The target was the addiction module toxin RelE from Acetobacteraceae.

Target sequence: MTDISGSSDDEQKVYKVEFDDEALEEWDALDGSIRKQFLKKLQKLKHNPYSPGNALTGGLAGYYKIKLRDVGYRLVYSIEEDRIVIFVLAVGRREDSEVYAEAMSRQK

Starting nanobody, numbered sequentially along the chain: QVQLQESGGGLVQPGGSLRLSCAASGTTLGDSGNGWYRQAPGKERELVASIKSDGSTKYAESVEGRFTISRDNVKNTLYLQMNSLKPEDTAMYYCRDLLYSSWGQGTQVTVSS

This is the structural model for those sequences.
């Protein structure tokens, strides 16, 4: 019986975070308190970025989101498994619908 | 808590060279992207050079060919090698960790004839 890790001494992947160029501008423009909230969530995701509760559907199927409900912000990311990277596609306010529209336009 | 400490600035003649260093703690620089920015008096802070987690680099047009950004992941230190310095390179230079959007205190570079 093979184990689910592929071996018992597999090293756990720790994902790096990279930004789409336009997403970086959005990240830099965030208020510091909002960025800090996203950072807490990203630090947890670096150990397992595949979160079913955050998966997107429809035109963004295969992508994921981070929600900051209290402040109305969203971050959309993809997982580049070949490079072990969380790739941030867009960051923005939910009310504008702009964050998902921008993520759609930046898909690969 | 993230701390970034720049060093290596100073007064240099046109055509000279300087190497800036940025020692980081509270973050691992190679986990995301890092950059050097500068701000001249009365001007807005501008990107000078950036380096991604995979080591790829990007430069402002005004410094390309003269400046080289690098990162030592063992020492957790970011560098900016500045060659062929010009008076217009005079500015306060800041190190930045992009993930934390964190800045150092800056190190002054003054290029005067």
């Amino acid at each position: 019986m093979t184990d689910i890790s592929g071996s018992s001494d597999d090293e756990q992947k720790v994902y790096k975070v990279e930004f789409d160029d336009e997403a970086l501008e959005e990240w830099d423009a965030l208020d510091g308190s909002i960025r800090k909230q996203f950072l807490k969530k990203l630090q947890k995701l670096k150990h397992n970025p595949y979160s079913p509760g955050n998966a997107l559907t429809g035109g963004l199927a295969g992508y994921y989101k981070i929600k900051l409900r209290d402040v109305g912000y969203r971050l959309v990311y993809s997982i580049e498994e070949d490079r072990i990277v969380i790739f941030v596609l867009a960051v923005g306010r939910r009310e504008d619908s702009e964050v998902y529209a921008e993520a759609m336009s930046r898909q690969k | 808590q993230v701390q970034l400490q720049e060093s290596g600035g100073g007064l240099v003649q046109p055509g000279g060279s300087l190497r800036l260093s940025c020692a980081a703690s509270g973050t691992t620089l190679g986990d995301s992207g890092n950059g050097w920015y500068r701000q001249a008096p009365g001007k807005e802070r501008e990107l000078v050079a950036s380096i991604k987690s995979d080591g790829s680099t990007k430069y402002a047009e005004s410094v390309e060919g003269r400046f080289t950004i690098s990162r030592d992941n063992v020492k957790n230190t970011l560098y900016l090698q500045m060659n062929s310095l010009k008076p217009e390179d005079t500015a306060m230079y800041y190190c930045r960790d992009l993930l934390y959007s964190s800045w150092g205190q800056g190190t002054q570079v003054t290029v005067s004839s």

All structures and binding effects here were computed, not measured.

## Ser53→Lys

The Ser53→Lys variant was predicted to lose a great deal of affinity. In the starting design, this CDR2 serine lay against target Lys16 and Glu18 and hydrogen-bonded to the glutamate. The variant could not be placed reliably; perhaps lysine was too long, or was repelled by Lys16.

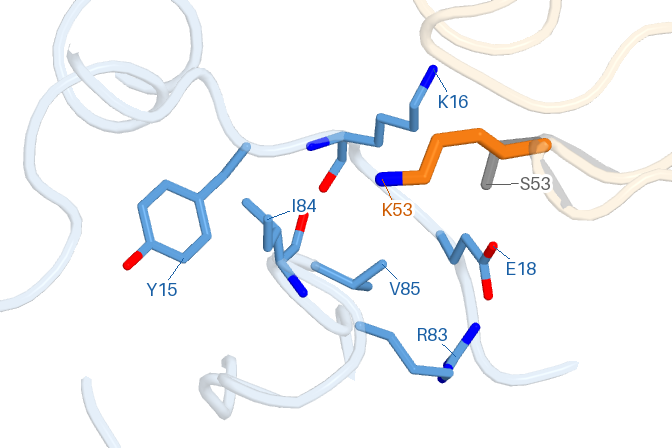
Ser53→Lys laid onto the parent's pose, with the old side chain gray, the new one orange and target residues, including Lys16, Glu18 and Arg83, blue. Throughout, dashed lines are the polar contacts of just the one model drawn; the description keeps to bonds found in a majority of the models.

## Ser32→Leu

The predicted effect of Ser32→Leu was a sharp reduction in target engagement. The CDR1 serine only grazed target Val17, yet leucine left no credible binding mode, suggesting little spare room there.

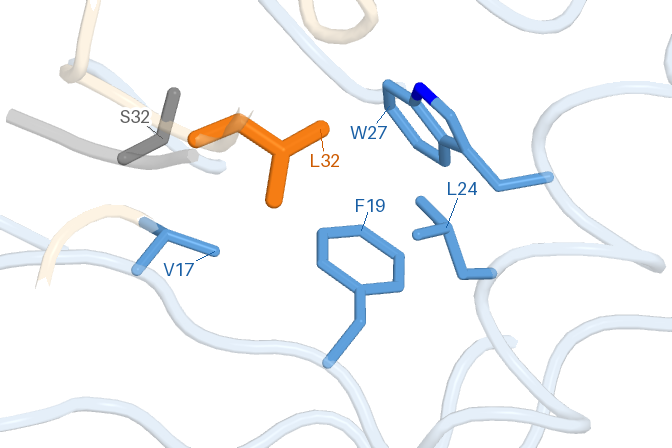
Ser32→Leu with target Val17, Phe19, Leu24 and Trp27.

## Asp31→Ser/Ser32→Gly/Ser53→Phe/Arg96→His

With Asp31→Ser/Ser32→Gly/Ser53→Phe/Arg96→His in place, modelled binding was far weaker than the parent's. The mutations removed side chains that had made two salt bridges, Asp31 to target Lys46 and Arg96 to target Asp28, and Ser53's hydrogen bond to target Glu18. No dependable complex emerged, and no single mutation could be blamed.

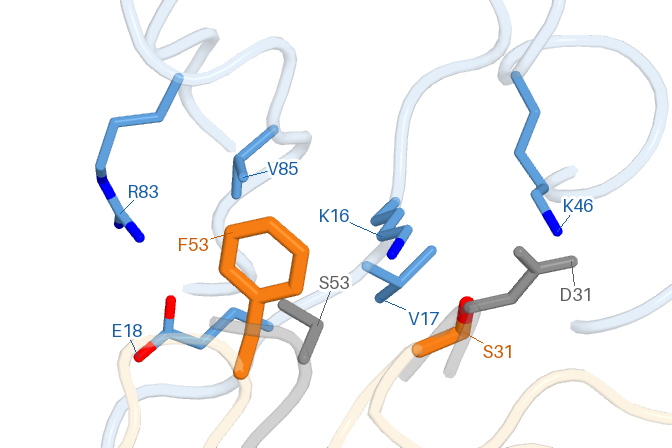
Ser53→Phe and Asp31→Ser with target Lys16, Val17, Glu18 and Lys46.

## Arg96→Glu

As for Arg96→Glu, the nanobody was expected to bind much more loosely. Reversing this CDR3 charge replaced the salt-bridge partner of target Asp28 with another acid. Repulsion was the likely cause, although the variant's pose was too uncertain to show it.

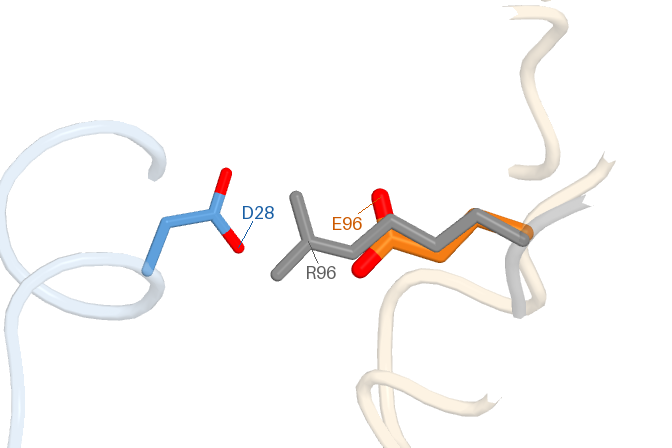
Arg96→Glu with target Asp28.

## Leu98→Trp

Leu98→Trp moved predicted binding up, and this variant became the parent. Like leucine, the CDR3 tryptophan rested on target Leu24 and made a backbone hydrogen bond to target Trp27. The gains lay elsewhere: binder Ser32 now hydrogen-bonded to the target's Val17 backbone, and Arg96 packed against target Asp28. The larger ring may have seated both loops better.

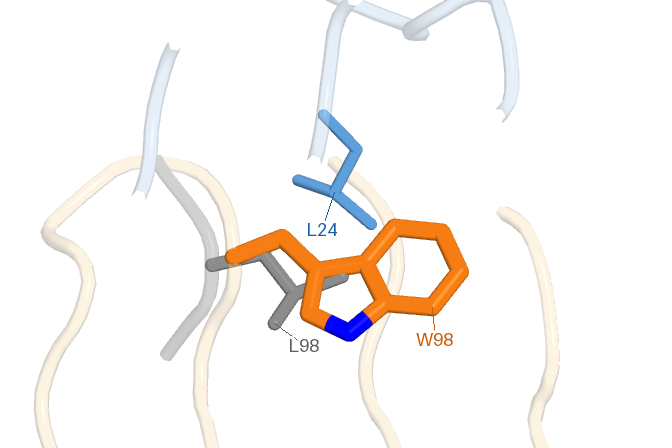
Leu98→Trp with target Leu24.

## Ser101→Phe

The Ser101→Phe variant lost predicted affinity. This CDR3 serine had hydrogen-bonded to target Asp28 and leaned on target Arg35. Phenylalanine touched both but made no hydrogen bond. Both contacts gained with Trp98 disappeared, as did the bond from binder Gly30's backbone to target Lys16, so the ring's bulk probably disturbed the wider fit.

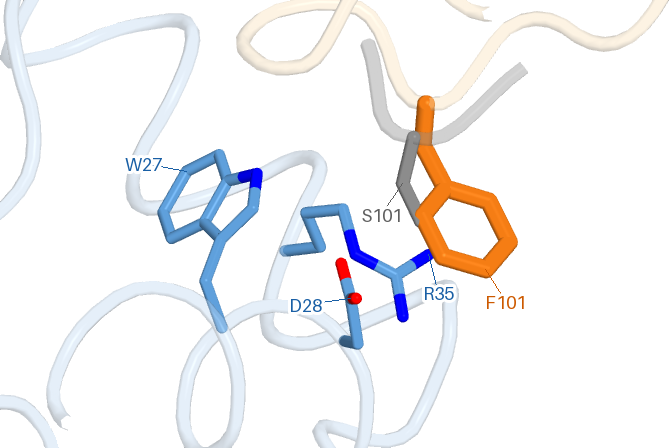
Ser101→Phe with target Trp27, Asp28 and Arg35.

## Gly30→Tyr/Asp31→Trp/Ser32→Trp/Trp98→Leu

The computed effect of Gly30→Tyr/Asp31→Trp/Ser32→Trp/Trp98→Leu was greatly reduced engagement. In the parent, the three CDR1 residues had made polar contacts with target Lys16, Val17 and Lys46; the variant had no trustworthy pose. Three consecutive aromatics plausibly overcrowded that stretch, though the favorable Trp98 was removed too.

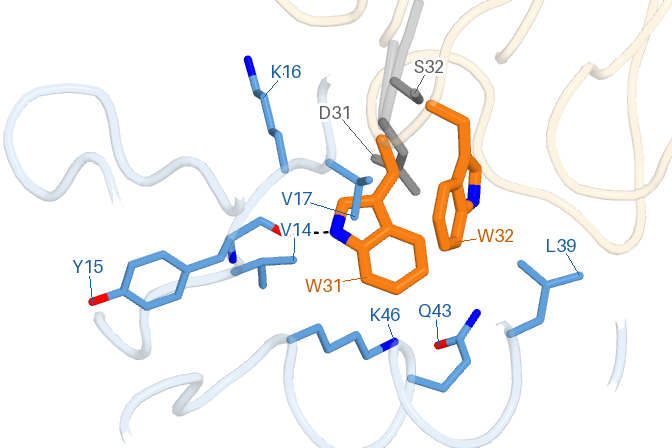
Asp31→Trp and Ser32→Trp with target Lys16, Val17, Gln43 and Lys46.

## Ser101→His

With Ser101→His in place, predicted binding was weaker than the parent's. Histidine lay against target Asp28 and Arg35 without serine's hydrogen bond. Binder Ser53 gained a backbone hydrogen bond to target Glu18, but the two contacts that came with Trp98 vanished again. A second ring faring poorly pointed to a size limit.

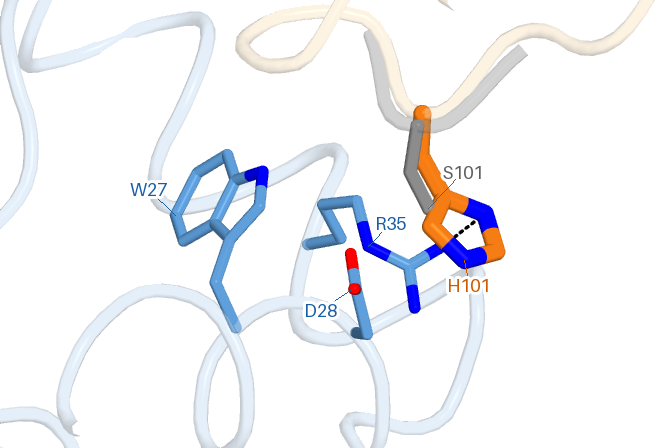
Ser101→His with target Trp27, Asp28 and Arg35.

## Leu99→Pro

For Leu99→Pro, the prediction was much looser binding. This CDR3 leucine had nestled against target Val17, Phe19 and Leu39, with a backbone hydrogen bond to Trp27. Proline gave no convincing complex, presumably because it could not cover that hydrophobic patch and constrained the loop's backbone.

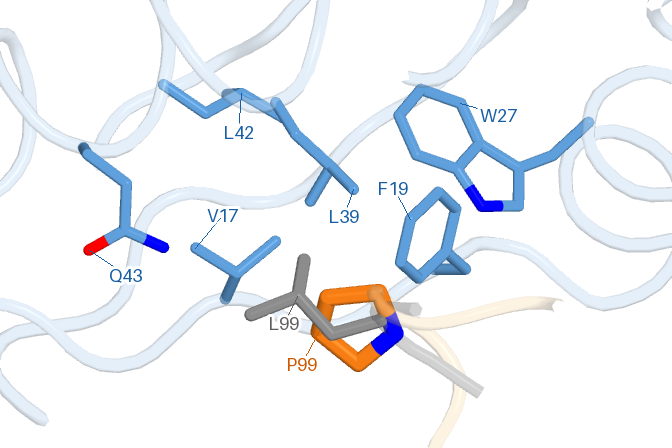
Leu99→Pro with target Val17, Phe19, Trp27 and Leu39.

## Asp31→Gly

Asp31→Gly sent computed binding far below the parent's. Glycine kept the main-chain hydrogen bond with target Val17 but lost the salt bridge to target Lys46, and binder Gly30 and Ser32 lost their hydrogen bonds too. Both the missing charge and a floppier CDR1 may have contributed.

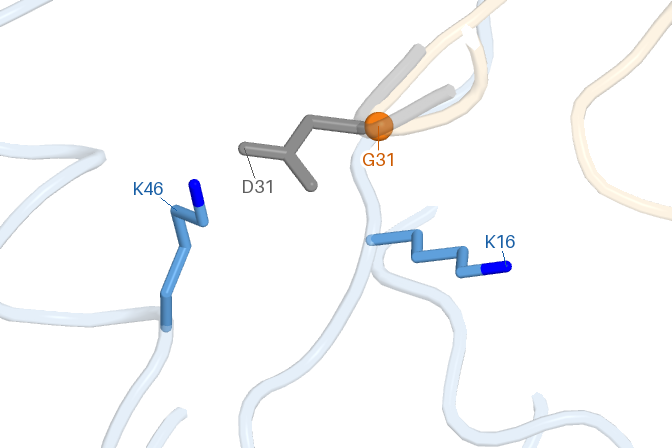
Asp31→Gly with target Lys16 and Lys46.

## Tyr100→Met

The Tyr100→Met variant roughly kept its predicted affinity and was not carried forward. Methionine preserved CDR3's packing against target Leu39 but gave up the hydrogen bond to target Gln43. The binder also lost the Gly30 and Ser32 hydrogen bonds and Lys58's salt bridge to target Asp21. The contacts did not explain why this cost so little.

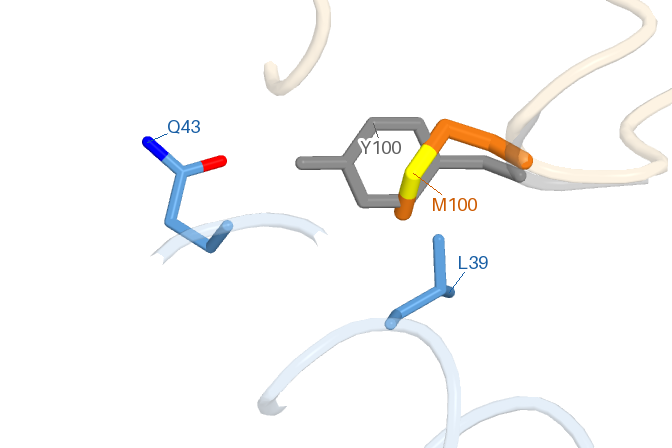
Tyr100→Met with target Leu39 and Gln43.

## Gly33→Ser

The modelled effect of Gly33→Ser was improved engagement, and it joined Trp98 in the parent. The CDR1 glycine had only brushed target Val17, whereas serine hydrogen-bonded to target Glu18. That glutamate also gained a backbone hydrogen bond from binder Ser53 and no longer sat close to the like charge of binder Asp54. Its better surroundings apparently outweighed the loss of Gly30's bond to target Lys16 and Lys58's bridge to target Asp21.

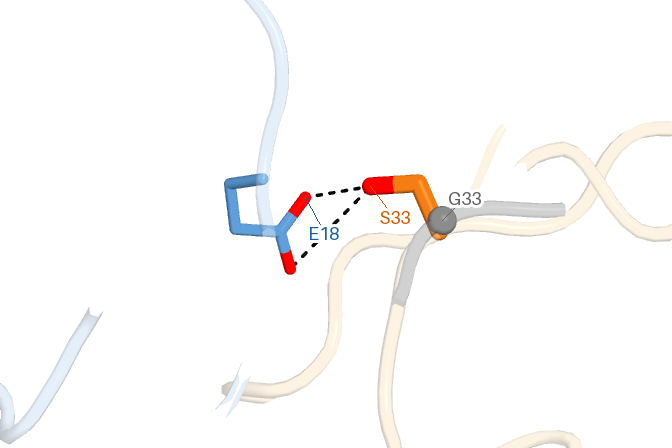
Gly33→Ser with target Glu18.

## Gly30→Ser

With Gly30→Ser in place, expected binding was about the same, and the parent kept its glycine. Either residue made only glancing contact with target Lys16, so the added hydroxyl seemed to have little to do.

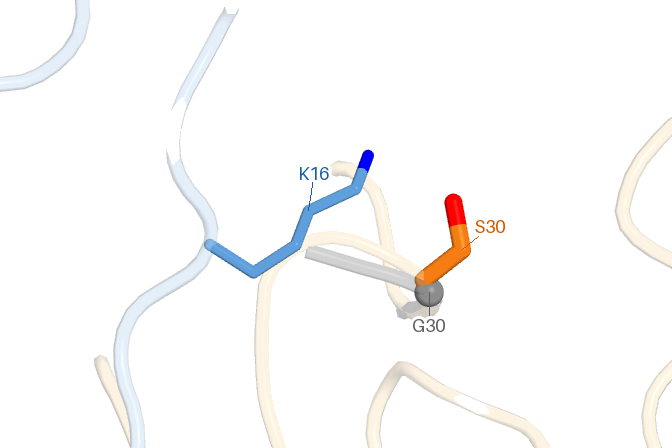
Gly30→Ser with target Lys16.

## Asp54→Trp/Arg96→Pro/Trp98→Met/Ser101→Trp

Carrying Asp54→Trp/Arg96→Pro/Trp98→Met/Ser101→Trp, the nanobody was predicted to bind far more loosely. In CDR2, Trp54 traded a salt bridge with target Arg83 for packing against Glu18, Arg83 and Phe87. Pro96 made no lasting contact, while Met98 and Trp101 still touched target Leu24 and Arg35, respectively, but lost the hydrogen bonds to Trp27 and Asp28. The pose shifted, and the new packing evidently did not repay the lost polar contacts, though the mutations' effects could not be separated.

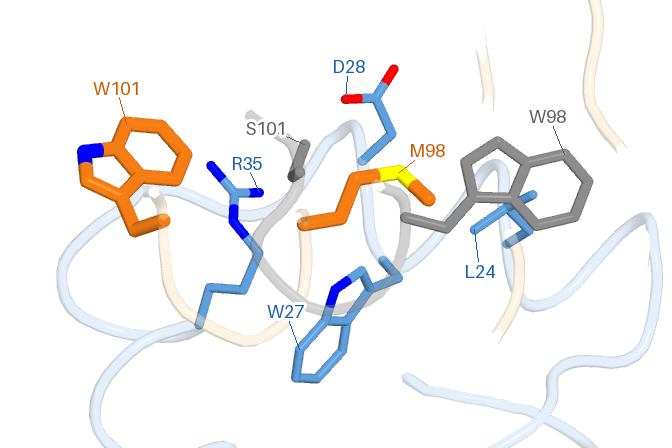
Trp98→Met and Ser101→Trp with target Leu24, Trp27, Asp28 and Arg35.

## Ser32→Leu revisited

Ser32→Leu, now on the parent containing Ser33 and Trp98, again drove predicted binding far down. Leucine had no hydroxyl to replace serine's hydrogen bond to the target's Val17 backbone, and no reliable pose was found. Because it had also fared badly before that bond existed, bulk seemed the common cause.

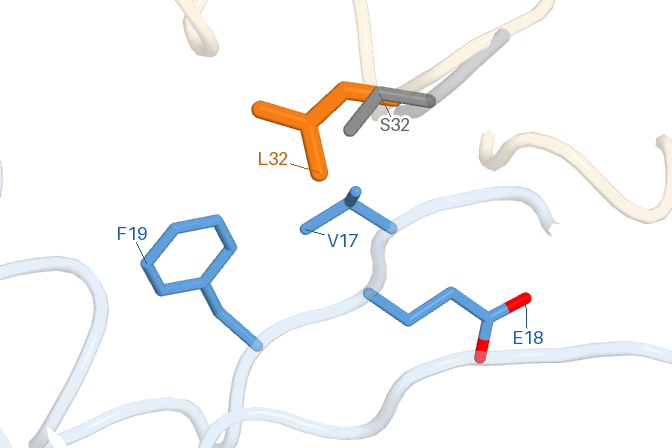
Ser32→Leu with target Val17, Glu18 and Phe19.

## Lys52→Ser/Ser56→Gly/Trp98→Tyr/Ser101→Ala

The Lys52→Ser/Ser56→Gly/Trp98→Tyr/Ser101→Ala variant gained predicted affinity, and all four mutations were kept. Tyr98 retained the contacts with target Leu24 and Trp27 and also reached Phe19. Ala101 fitted against target Asp28 and Arg35 without serine's hydrogen bond. In CDR2, Lys52 had rested on target Glu18, whereas Ser52 only skimmed Glu18 and Arg83; position 56 made no persistent contact either way. Binder Asp31 lost its bridge to target Lys46. Tyrosine's broader packing was a plausible contributor, but none of the four was tested alone.

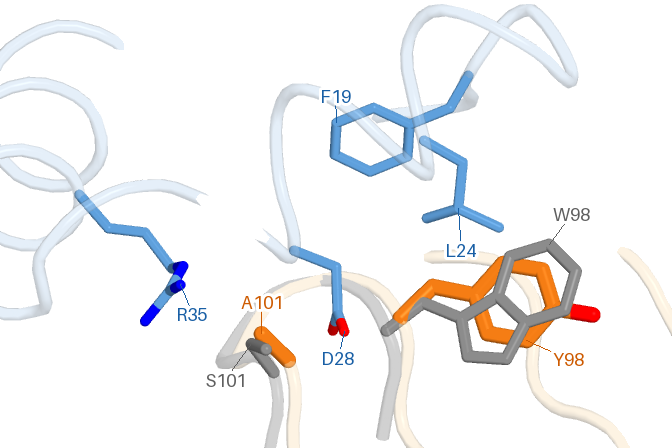
Trp98→Tyr and Ser101→Ala with target Phe19, Leu24, Asp28 and Arg35.

## What the predictions favored

The best design carried Gly33→Ser/Lys52→Ser/Ser56→Gly/Leu98→Tyr/Ser101→Ala. It was predicted to bind far better than the starting nanobody, through a confidently modelled interface.

Final sequence: QVQLQESGGGLVQPGGSLRLSCAASGTTLGDSSNGWYRQAPGKERELVASISSDGGTKYAESVEGRFTISRDNVKNTLYLQMNSLKPEDTAMYYCRDYLYASWGQGTQVTVSS

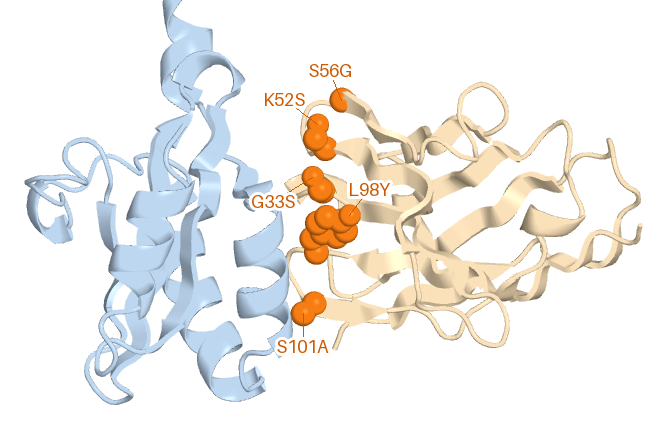
The whole final complex, with the target pale blue, the binder pale orange and side chains that differ from the start as orange spheres.

In CDR3, the predictions favored hydrophobic packing flanked by a positive charge. That meant an aromatic at binder position 98, with tyrosine reaching target Phe19 and Leu24, and leucine at 99 against target Val17, Phe19 and Leu39. Arg96 supplied the charge, bridging to target Glu25 and Asp28 in the final model. Position 100 accepted tyrosine or methionine against target Leu39, while 101 suited a small serine or alanine.

In CDR1 and CDR2, they favored short polar side chains along the target strand from Lys16 to Phe19. Binder Ser32 hydrogen-bonded to the target's Val17 backbone, and Ser33 and Ser53 to its Glu18. Acidic residues met the target's basic ones: Asp31 paired with Lys16 in the final model (Lys46 earlier), and Asp54 with Arg83, although Asp54 was never mutated alone.

The predictions argued against glycine at binder position 31, bulk at 32, lysine at 53, an acid at 96, proline at 99 and rings at 101.